# Editing an antibody Fv against a bacterial activator domain

A helical glycine leaves a spot with no side chain on the target, a bacterial transcriptional activator domain-containing protein from unclassified Limnohabitans. The starting antibody Fv rests a heavy-chain valine against it.

Target sequence: MTSLYQAMLSQAVSGQMLSMRDVSQFSAGEIRQTLADLVAANRIDLANALAAAGQSLYPESEDILAISALLAEIQQDWTTAEDMLRKLVETQGDAATPFTWRHLIRVLRCQCEPGKAMLAAQQALTQHPQDDLLREELLSLQDLVSDQLPVEASRQMH

Starting Fv: VH: QVQLQQSAAELARPGASVKMSCKASGYTFTKYNMHWIKQRPGQGLEWIGYIIPAVDYTEYNQKFRDKTTLTADKSSSTAYMQLSSLTSEDSAVYYCAREDVLPFLFDYWGQGTLVTVSA VL: QAVVTQESALTTSPGETVTLTCRSSTGAVTTKSAANWVQEKPDHLFTGLIGGTSKRAPGVPARFSGSLIGDKAALTITGAQTEDEAIYFCALRYFTYSVFGGGTKLTVL

Here is the predicted structure of the unmutated complex.
């Protein structure tokens, strides 16, 4: 538990809002850890507020981008999750991992954007040509786009 | 059997535009990428760019970005390349080549389209 | 920016093993480069031989193999034949774009 975490919980009790100046005293890593703790405590309201501050303070931090994408995905905010993941891929460059790419592909599928997902899969495979999970993603997306079947981004449509 | 049939040779004046075609047969057009390659007389190959026909996504070599436009017609299984503002430097043979994305293989090539730019 | 370099010419004899190389100006060639080898025969007849560093295209004779040797991509012809006399191009992928080498003219005497 970070001192920022205790301050965020105290804010919830007291009604006193932490200012940007208060949050600016903490590193991107401390903010990321605090966000993870808030999500684990199911305090999504506080996590959203802190994530907005973190993005303002550290707009190109990999730590902030990664946790912000996860927070958006938990809330099914696929558009925000995509934006964060695209920035993360750009920031990581050649070091972008298969995990980050698969995360982006999943978010694009959830938005009913199978064409964009297929493009992302092809791009991921240029960096990770022997990754089996990315290969399976591309094959699945090729079939889906070629058959022109609707992709249900949000669940029960089949 | 996979075949890429390219359109006939073009004779053009400087400043004009030409549009050439690459008709694919013998495979599912939308499951492969289509690349375009330039070969000037007595010289090697230059990669121009590619299109993903399934989604109309294009990538270009920066050298050709203002020169070329790649399109595809899925209903006729045909890829197109348009060259604009032609100069003598554009006189070359242009090839289409299919890419199998797994494992990134340029397996089949068209026979080439000769473009001659003269005054 | 990136320059792909090949031997300009090589000579071999029927039955001999010959290796063509493909070097990148930006660093070592790796499997991420997805090295491609293409054969050009007279009348602009292009045939894809190898992609993804080592995967033979369908119908390509087994005497053609692709590999990484040191920092370079390599095409090896084991037991060269007279019909293998051709120009061989390699292409290396740099994320979303590809760059061709200058080509190696192989003469089989």
């Amino acid at each position: 538990m970070t001192s920022l975490y205790q301050a965020m919980l105290s804010q919830a009790v007291s009604g006193q809002m932490l200012s940007m100046r208060d949050v600016s005293q903490f590193s991107a890593g401390e903010i990321r850890q605090t966000l993870a703790d808030l999500v684990a405590a199911n305090r999504i309201d506080l996590a959203n507020a802190l994530a907005a501050a973190g993005q303002s303070l550290y707009p190109e931090s990999e730590d902030i981008l990664a946790i912000s994408a996860l927070l958006a995905e938990i809330q099914q905010d696929w558009t925000t999750a995509e934006d964060m993941l695209r920035k993360l891929v750009e920031t990581q460059g050649d070091a972008a991992t298969p995990f980050t790419w698969r995360h982006l592909i999943r978010v694009l599928r959830c938005q009913c954007e199978p064409g964009k997902a297929m493009l992302a899969a092809q791009q991921a495979l240029t960096q990770h040509p022997q990754d089996d999970l990315l290969r399976e993603e591309l094959l699945s997306l090729q079939d889906l786009v070629s058959d022109q079947l609707p992709v249900e981004a949000s669940r029960q449509m089949h | 059997q996979v075949q890429l049939q390219q359109s006939a040779a073009e004779l053009a004046r400087p400043g004009a535009s030409v549009k050439m075609s690459c008709k694919a047969s013998g495979y599912t057009f939308t499951k492969y990428n289509m690349h375009w390659i330039k070969q000037r007389p007595g010289q090697g190959l230059e990669w121009i760019g590619y299109i993903i026909p399934a989604v109309d996504y294009t990538e270009y070599n920066q050298k050709f970005r203002d020169k070329t436009t790649l399109t595809a017609d899925k209903s006729s299984s045909t890829a197109y390349m348009q060259l604009s503002s032609l100069t003598s430097e554009d006189s070359a043979v242009y090839y289409c080549a299919r890419e199998d994305v797994l494992p990134f293989l340029f397996d089949y090539w068209g026979q080439g389209t000769l473009v001659t730019v003269s005054a | 920016q990136a320059v792909v370099t090949q031997e300009s010419a090589l000579t071999t004899s029927p039955g001999e093993t010959v290796t063509l190389t493909c070097r990148s100006s930006t660093g070592a060639v790796t499997t991420k480069s997805a090295a491609n080898w293409v054969q050009e025969k007279p009348d602009h007849l292009f045939t894809g031989l190898i992609g993804g560093t080592s995967k033979r295209a369908p119908g390509v004779p087994a005497r053609f193999s692709g590999s990484l040797i040191g920092d370079k991509a390599a095409l090896t012809i084991t037991g060269a034949q007279t019909e293998d006399e051709a120009i061989y191009f390699c292409a290396l992928r740099y994320f979303t774009y590809s760059v061709f080498g200058g080509g190696t003219k192989l003469t089989v005497l």

Every structure and outcome here reflects a prediction model's reading of the interface, not an experiment. Numbering is sequential along each chain. Each round edits the running best, initially the starting Fv, and is compared with it.

## Loops against the target helices

Round 1 makes heavy-chain Y57G+L102T and light-chain R93S. Y57 lies against target L119, L102 among target L125, R135, L138 and L139, and R93 against target T126. Predicted affinity decreases sharply. The model cannot place the variant reliably, perhaps because several packing side chains shrink at once.

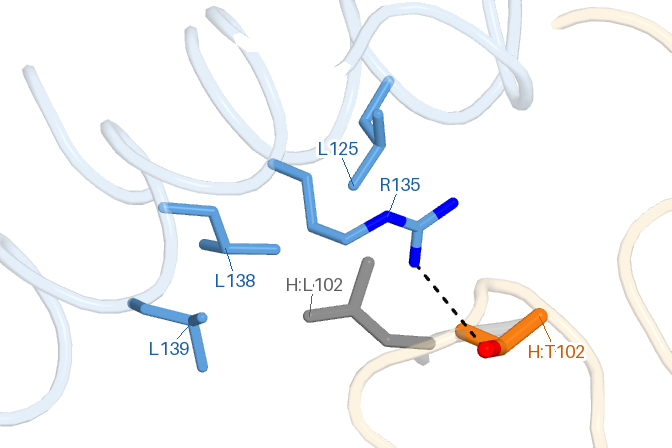
Heavy-chain L102T beside target L125, R135, L138 and L139, with the old side chain gray, the new one orange and target residues blue. The close-ups each come from a single predicted structure, whose polar contacts are dashed; a bond that most other predictions lack is treated as absent in the text.

Round 2 tries heavy-chain V55T+F104T. V55 is the valine on the glycine, target G115, while F104 has no lasting target contact. The modelled interface deteriorates badly, with no dependable pose. Threonine may be too polar for the glycine patch, or F104 may support its own loop.

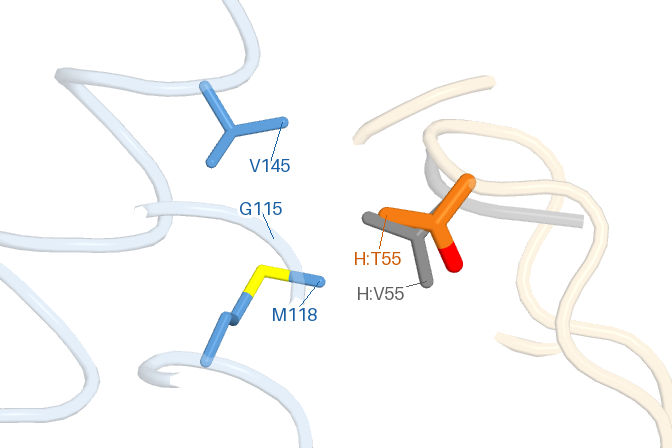
Heavy-chain V55T, overlaid on the earlier pose, near target G115, M118 and V145.

Round 3 combines heavy-chain N33H+V55S+F104S. N33 hydrogen-bonds to target Q122, V55 covers target G115, and F104 lacks a steady partner. By the model, this variant is far less likely to bind. Its placement is uncertain, so contacts cannot separate the three edits.

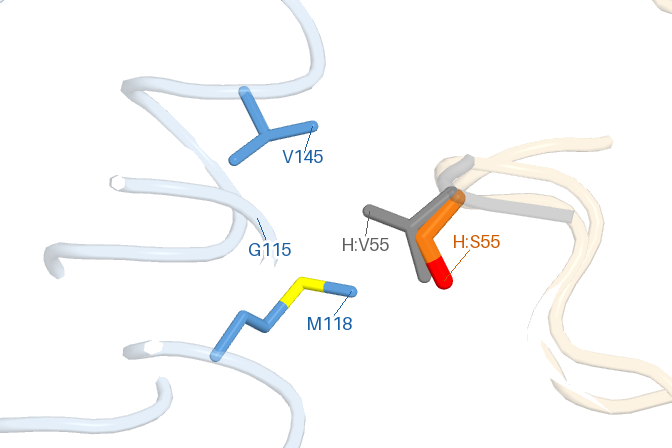
Heavy-chain V55S, overlaid on the earlier pose, near target G115, M118 and V145.

Round 4 pairs heavy-chain A54S with light-chain R93L. A54 grazes target M118 and V145, and R93 leans on target T126. Predicted affinity decreases steeply, and no reliable arrangement emerges. A hydroxyl beside nonpolar residues could be costly, as could losing the arginine.

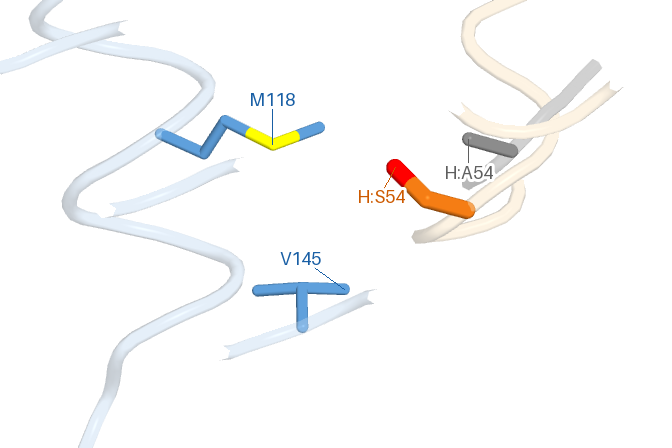
Heavy-chain A54S beside target M118 and V145.

Round 5 makes heavy-chain N33K and light-chain K32L. The old residues meet target Q122 and Q127, respectively. The modelled interface deteriorates greatly, leaving no trustworthy pose. Lysine may be too long to reproduce asparagine's hydrogen bond, though either edit could be responsible.

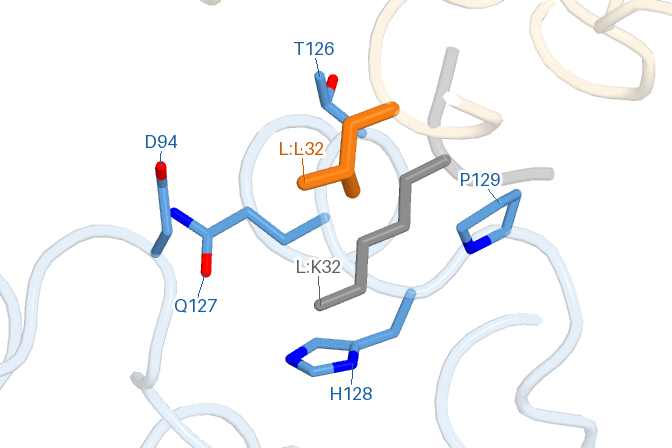
Light-chain K32L near target D94, Q127 and P129.

## CDR-H3 and the light-chain edge

Round 6 brings heavy-chain V101L and light-chain T31K. V101 sits against target Q122 and L138, while T31 brushes target P129. Predicted affinity decreases. L101 keeps the same partners, and K31 only skims target T126, P129 and Q130. The larger side chains seem to add little, but the contacts do not explain the decline.

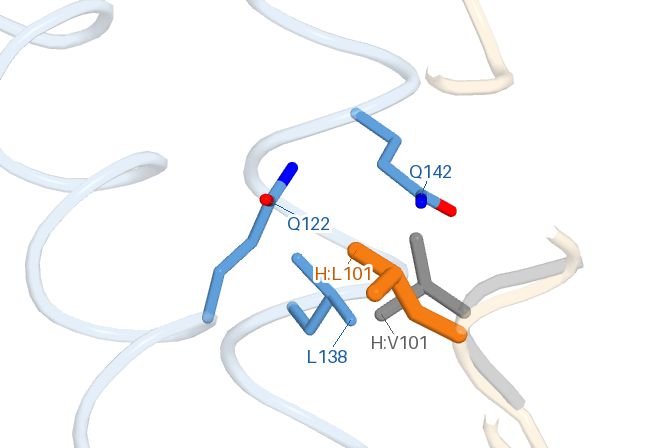
Heavy-chain V101L beside target Q122, L138 and Q142.

Round 7 tests light-chain F95N alone, replacing a ring that rests on target Q123. Predicted affinity is essentially unchanged, and the starting Fv remains the running best. N95 merely grazes target T126, which suggests that the ring's packing contributes little.

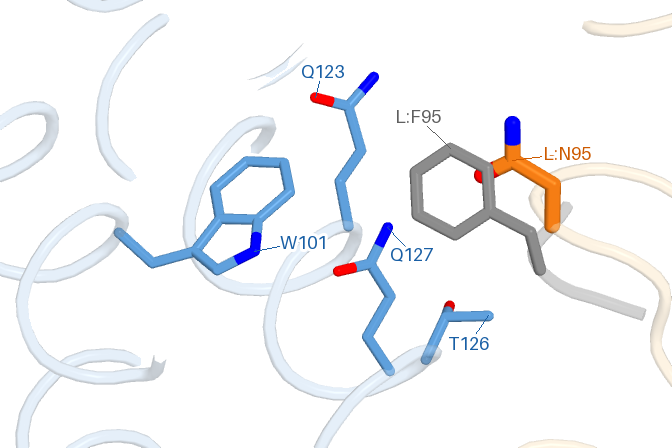
Light-chain F95N near target W101, Q123, T126 and Q127.

Round 8 makes heavy-chain P103E, at a proline with no steady hold on the target. The modelled interface improves, and the edit is carried forward. E103 forms a salt bridge with target R135. Nearby, the heavy-chain L102 backbone gains a hydrogen bond to that arginine, and heavy-chain F104 settles against target P129. Charge pairing is the likely benefit, although removing proline may also let the loop adjust.

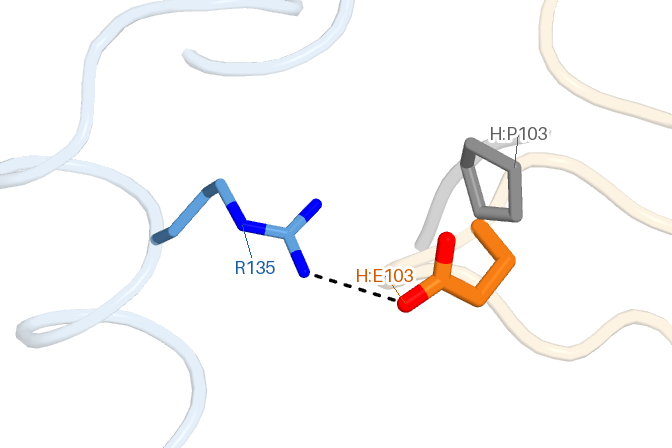
Heavy-chain P103E beside target R135.

Round 9 tries heavy-chain Y57K+L102N. Y57 covers target L119, while L102 lies against target R135 and L138 and makes the backbone bond. The variant is less likely to bind, by the model. Those contacts persist, and N102 adds target L139 and a hydrogen bond to target Q142. Heavy-chain V55 reaches target M118, and light-chain T31 reaches target Q130. However, the heavy-chain E103 salt bridge disappears. That loss, or a polar amide among leucines, may outweigh the gains.

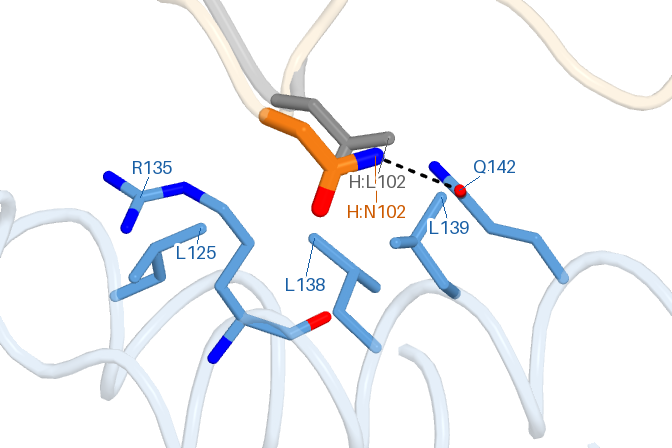
Heavy-chain L102N among target L125, R135, L138, L139 and Q142.

## The glycine patch and the polar flanks

Round 10 introduces heavy-chain V55W+F104Y. V55 sits on target G115, and F104 now lies along target L125, T126 and P129. Predicted affinity decreases greatly, and the model finds no convincing placement. Tryptophan may overfill the space above the glycine, though tyrosine's hydroxyl could also interfere.

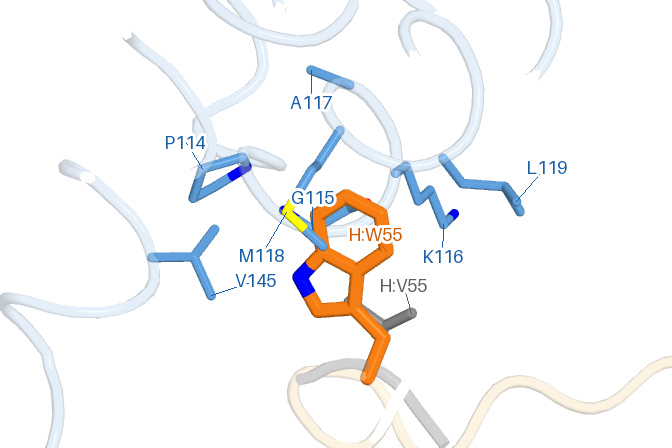
Heavy-chain V55W, overlaid on the earlier pose, near target G115, M118, L119 and V145.

Round 11 joins heavy-chain Y27L to light-chain K32S+F95H. Y27 has no regular target partner. K32 hydrogen-bonds to the target D94 backbone and lies against target Q127, while F95 touches target Q123 and Q127. The modelled interface deteriorates. S32 bonds to the Q127 backbone instead, L27 and H95 make no lasting contact, and heavy-chain V55 picks up target M118. One plausible cost is that serine cannot reach D94.

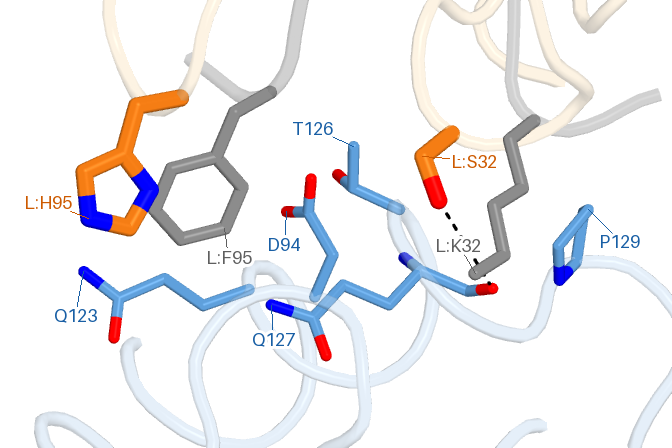
Light-chain K32S+F95H near target D94, Q123 and Q127.

Round 12 makes heavy-chain K31R+V55I. K31 forms a salt bridge with target D143, touches target Q142 and S146, and bonds to Q142 through its backbone. V55 rests on target G115. Predicted affinity increases, and both edits enter the running best. R31 keeps the bridge and adds a hydrogen bond to Q142, while I55 extends to target M118. Target S146 loses its packing with position 31 and its bond to heavy-chain T30. Arginine's extra hydrogen bonding, isoleucine's extra carbon, or both may explain the gain.

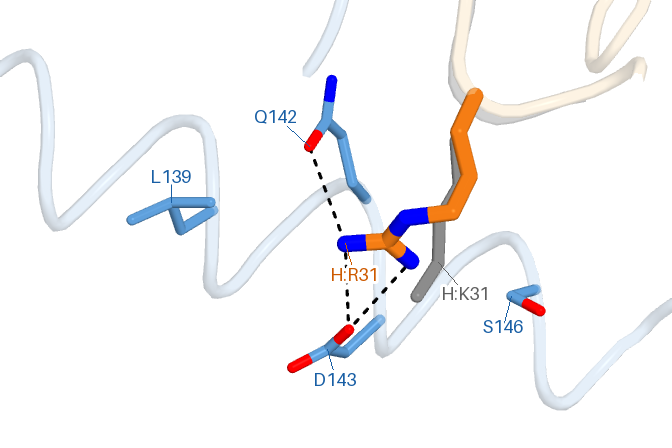
Heavy-chain K31R beside target L139, Q142, D143 and S146.

Round 13 tests heavy-chain I55T alone, where isoleucine spans target G115 and M118. The model rates this variant less likely to bind. T55 keeps G115 but loses M118, suggesting that a shorter, more polar side chain suits this nonpolar patch less well.

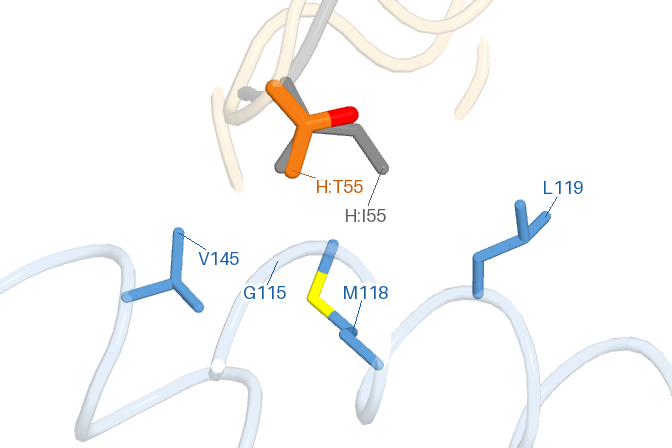
Heavy-chain I55T near target G115, M118, L119 and V145.

Round 14 combines heavy-chain Y27F+N33D with light-chain K32Q. Y27 grazes target M157, N33 bonds to target Q122, and K32 engages the target D94 backbone and Q127. The modelled interface deteriorates severely. D33 still bonds to Q122, Q32 trades D94 for the Q127 backbone, and F27 has no steady contact. Heavy-chain T30 and K74 both leave target L149. A partly buried charge at position 33, or the lost lysine, may be responsible.

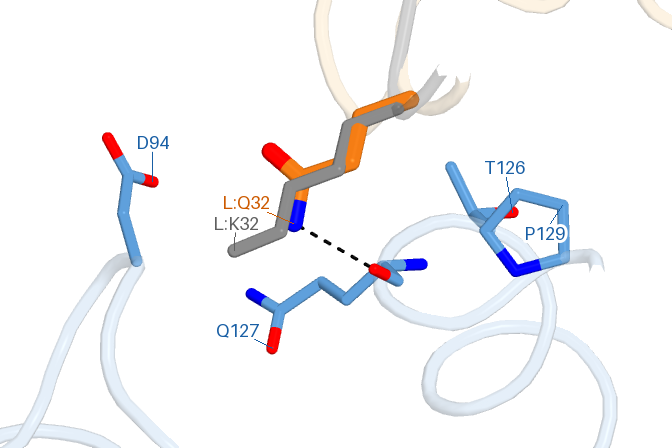
Light-chain K32Q near target D94, T126, Q127 and P129.

Round 15 tries heavy-chain Y27L+Y57H. Y27 skims target M157, and Y57 lies on target L119. Predicted affinity holds about level, so the running best stays. H57 still covers L119, and L27 has no steady partner. Heavy-chain R31 loses its side-chain contacts with target Q142, and heavy-chain K74 leaves target L149. Neither tyrosine appears essential, which points toward the light-chain edits as the cost in round 11.

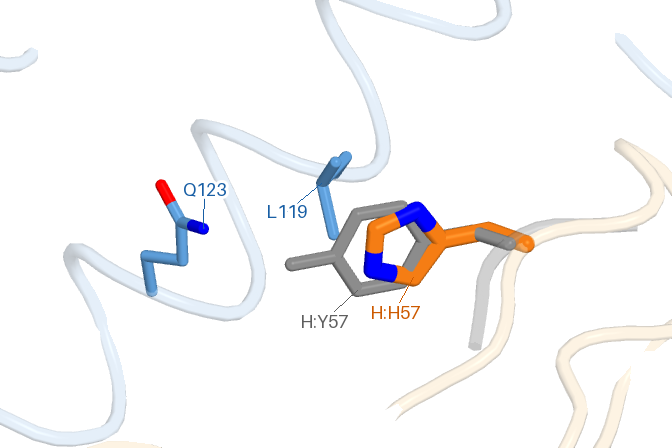
Heavy-chain Y57H beside target L119 and Q123.

## The base of CDR-H3 and the light-chain loops

Round 16 makes heavy-chain E99L+D100E and light-chain A34G. None of the old residues touches the target consistently. The modelled interface improves, and all three edits are carried forward. The new residues also lack steady contact, and heavy-chain F104 even lifts off target L125, T126 and P129. The contacts do not explain the gain, though altered loop support is possible.

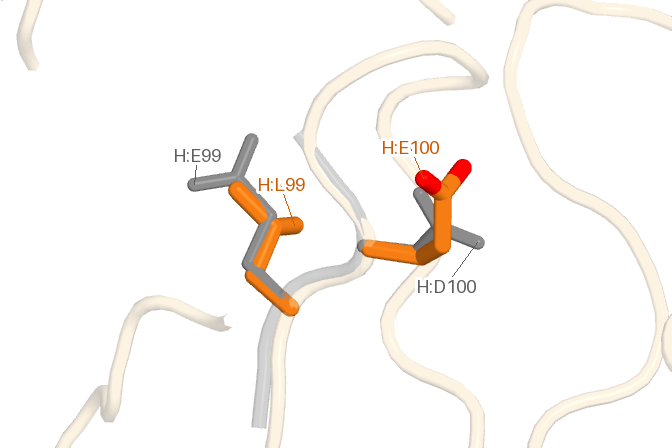
Heavy-chain E99L+D100E, with no target residue close enough to draw.

Round 17 tests light-chain F95H alone, at the ring against target Q123. By the model, binding is about as likely as before, and the edit is not kept. H95 only brushes target D94 and T126. This again suggests a tolerant position, leaving light-chain K32S the likeliest cost in round 11.

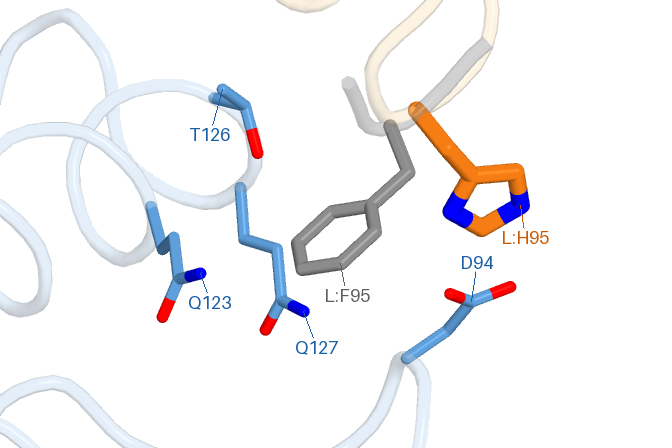
Light-chain F95H near target D94, Q123, T126 and Q127.

## The whole interface

The overall best design comes from round 16 and carries heavy-chain K31R+V55I+E99L+D100E+P103E and light-chain A34G. The model places it confidently and rates it far more likely to bind than the starting Fv.

Final Fv: VH: QVQLQQSAAELARPGASVKMSCKASGYTFTRYNMHWIKQRPGQGLEWIGYIIPAIDYTEYNQKFRDKTTLTADKSSSTAYMQLSSLTSEDSAVYYCARLEVLEFLFDYWGQGTLVTVSA VL: QAVVTQESALTTSPGETVTLTCRSSTGAVTTKSGANWVQEKPDHLFTGLIGGTSKRAPGVPARFSGSLIGDKAALTITGAQTEDEAIYFCALRYFTYSVFGGGTKLTVL

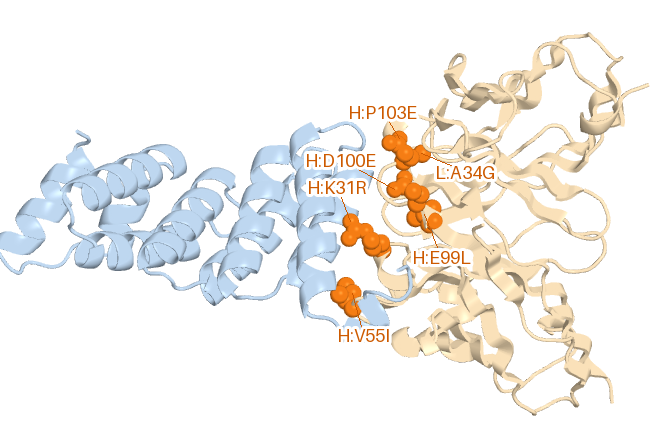
The final complex, with the target pale blue, the binder pale orange and side chains that differ from the start as orange spheres.

The predictions favor nonpolar packing bordered by matched charges. Heavy-chain V101 and L102 cover the surface around target L138, and a medium-sized aliphatic residue, heavy-chain I55, spans target G115 and M118. An acid at heavy-chain 103 pairs with target R135, the only gain traced to a single edit, while a base at heavy-chain 31 pairs with target D143.

The predictions also favor keeping neutral heavy-chain N33 on target Q122, long light-chain K32 at the target D94 backbone, and light-chain R93 on target T126. Heavy-chain L99 and E100 and light-chain G34 are favored as a group. Light-chain 95 tolerates asparagine or histidine, and heavy-chain 57 appears to accept histidine.

Choices to avoid, by the model, are polar or very bulky residues at heavy-chain 55, polar ones at heavy-chain 102, charge at heavy-chain 33, and hydroxyl-bearing replacements for heavy-chain F104. Apart from threonine at heavy-chain 55, these cautions rest on combined edits and remain inferences.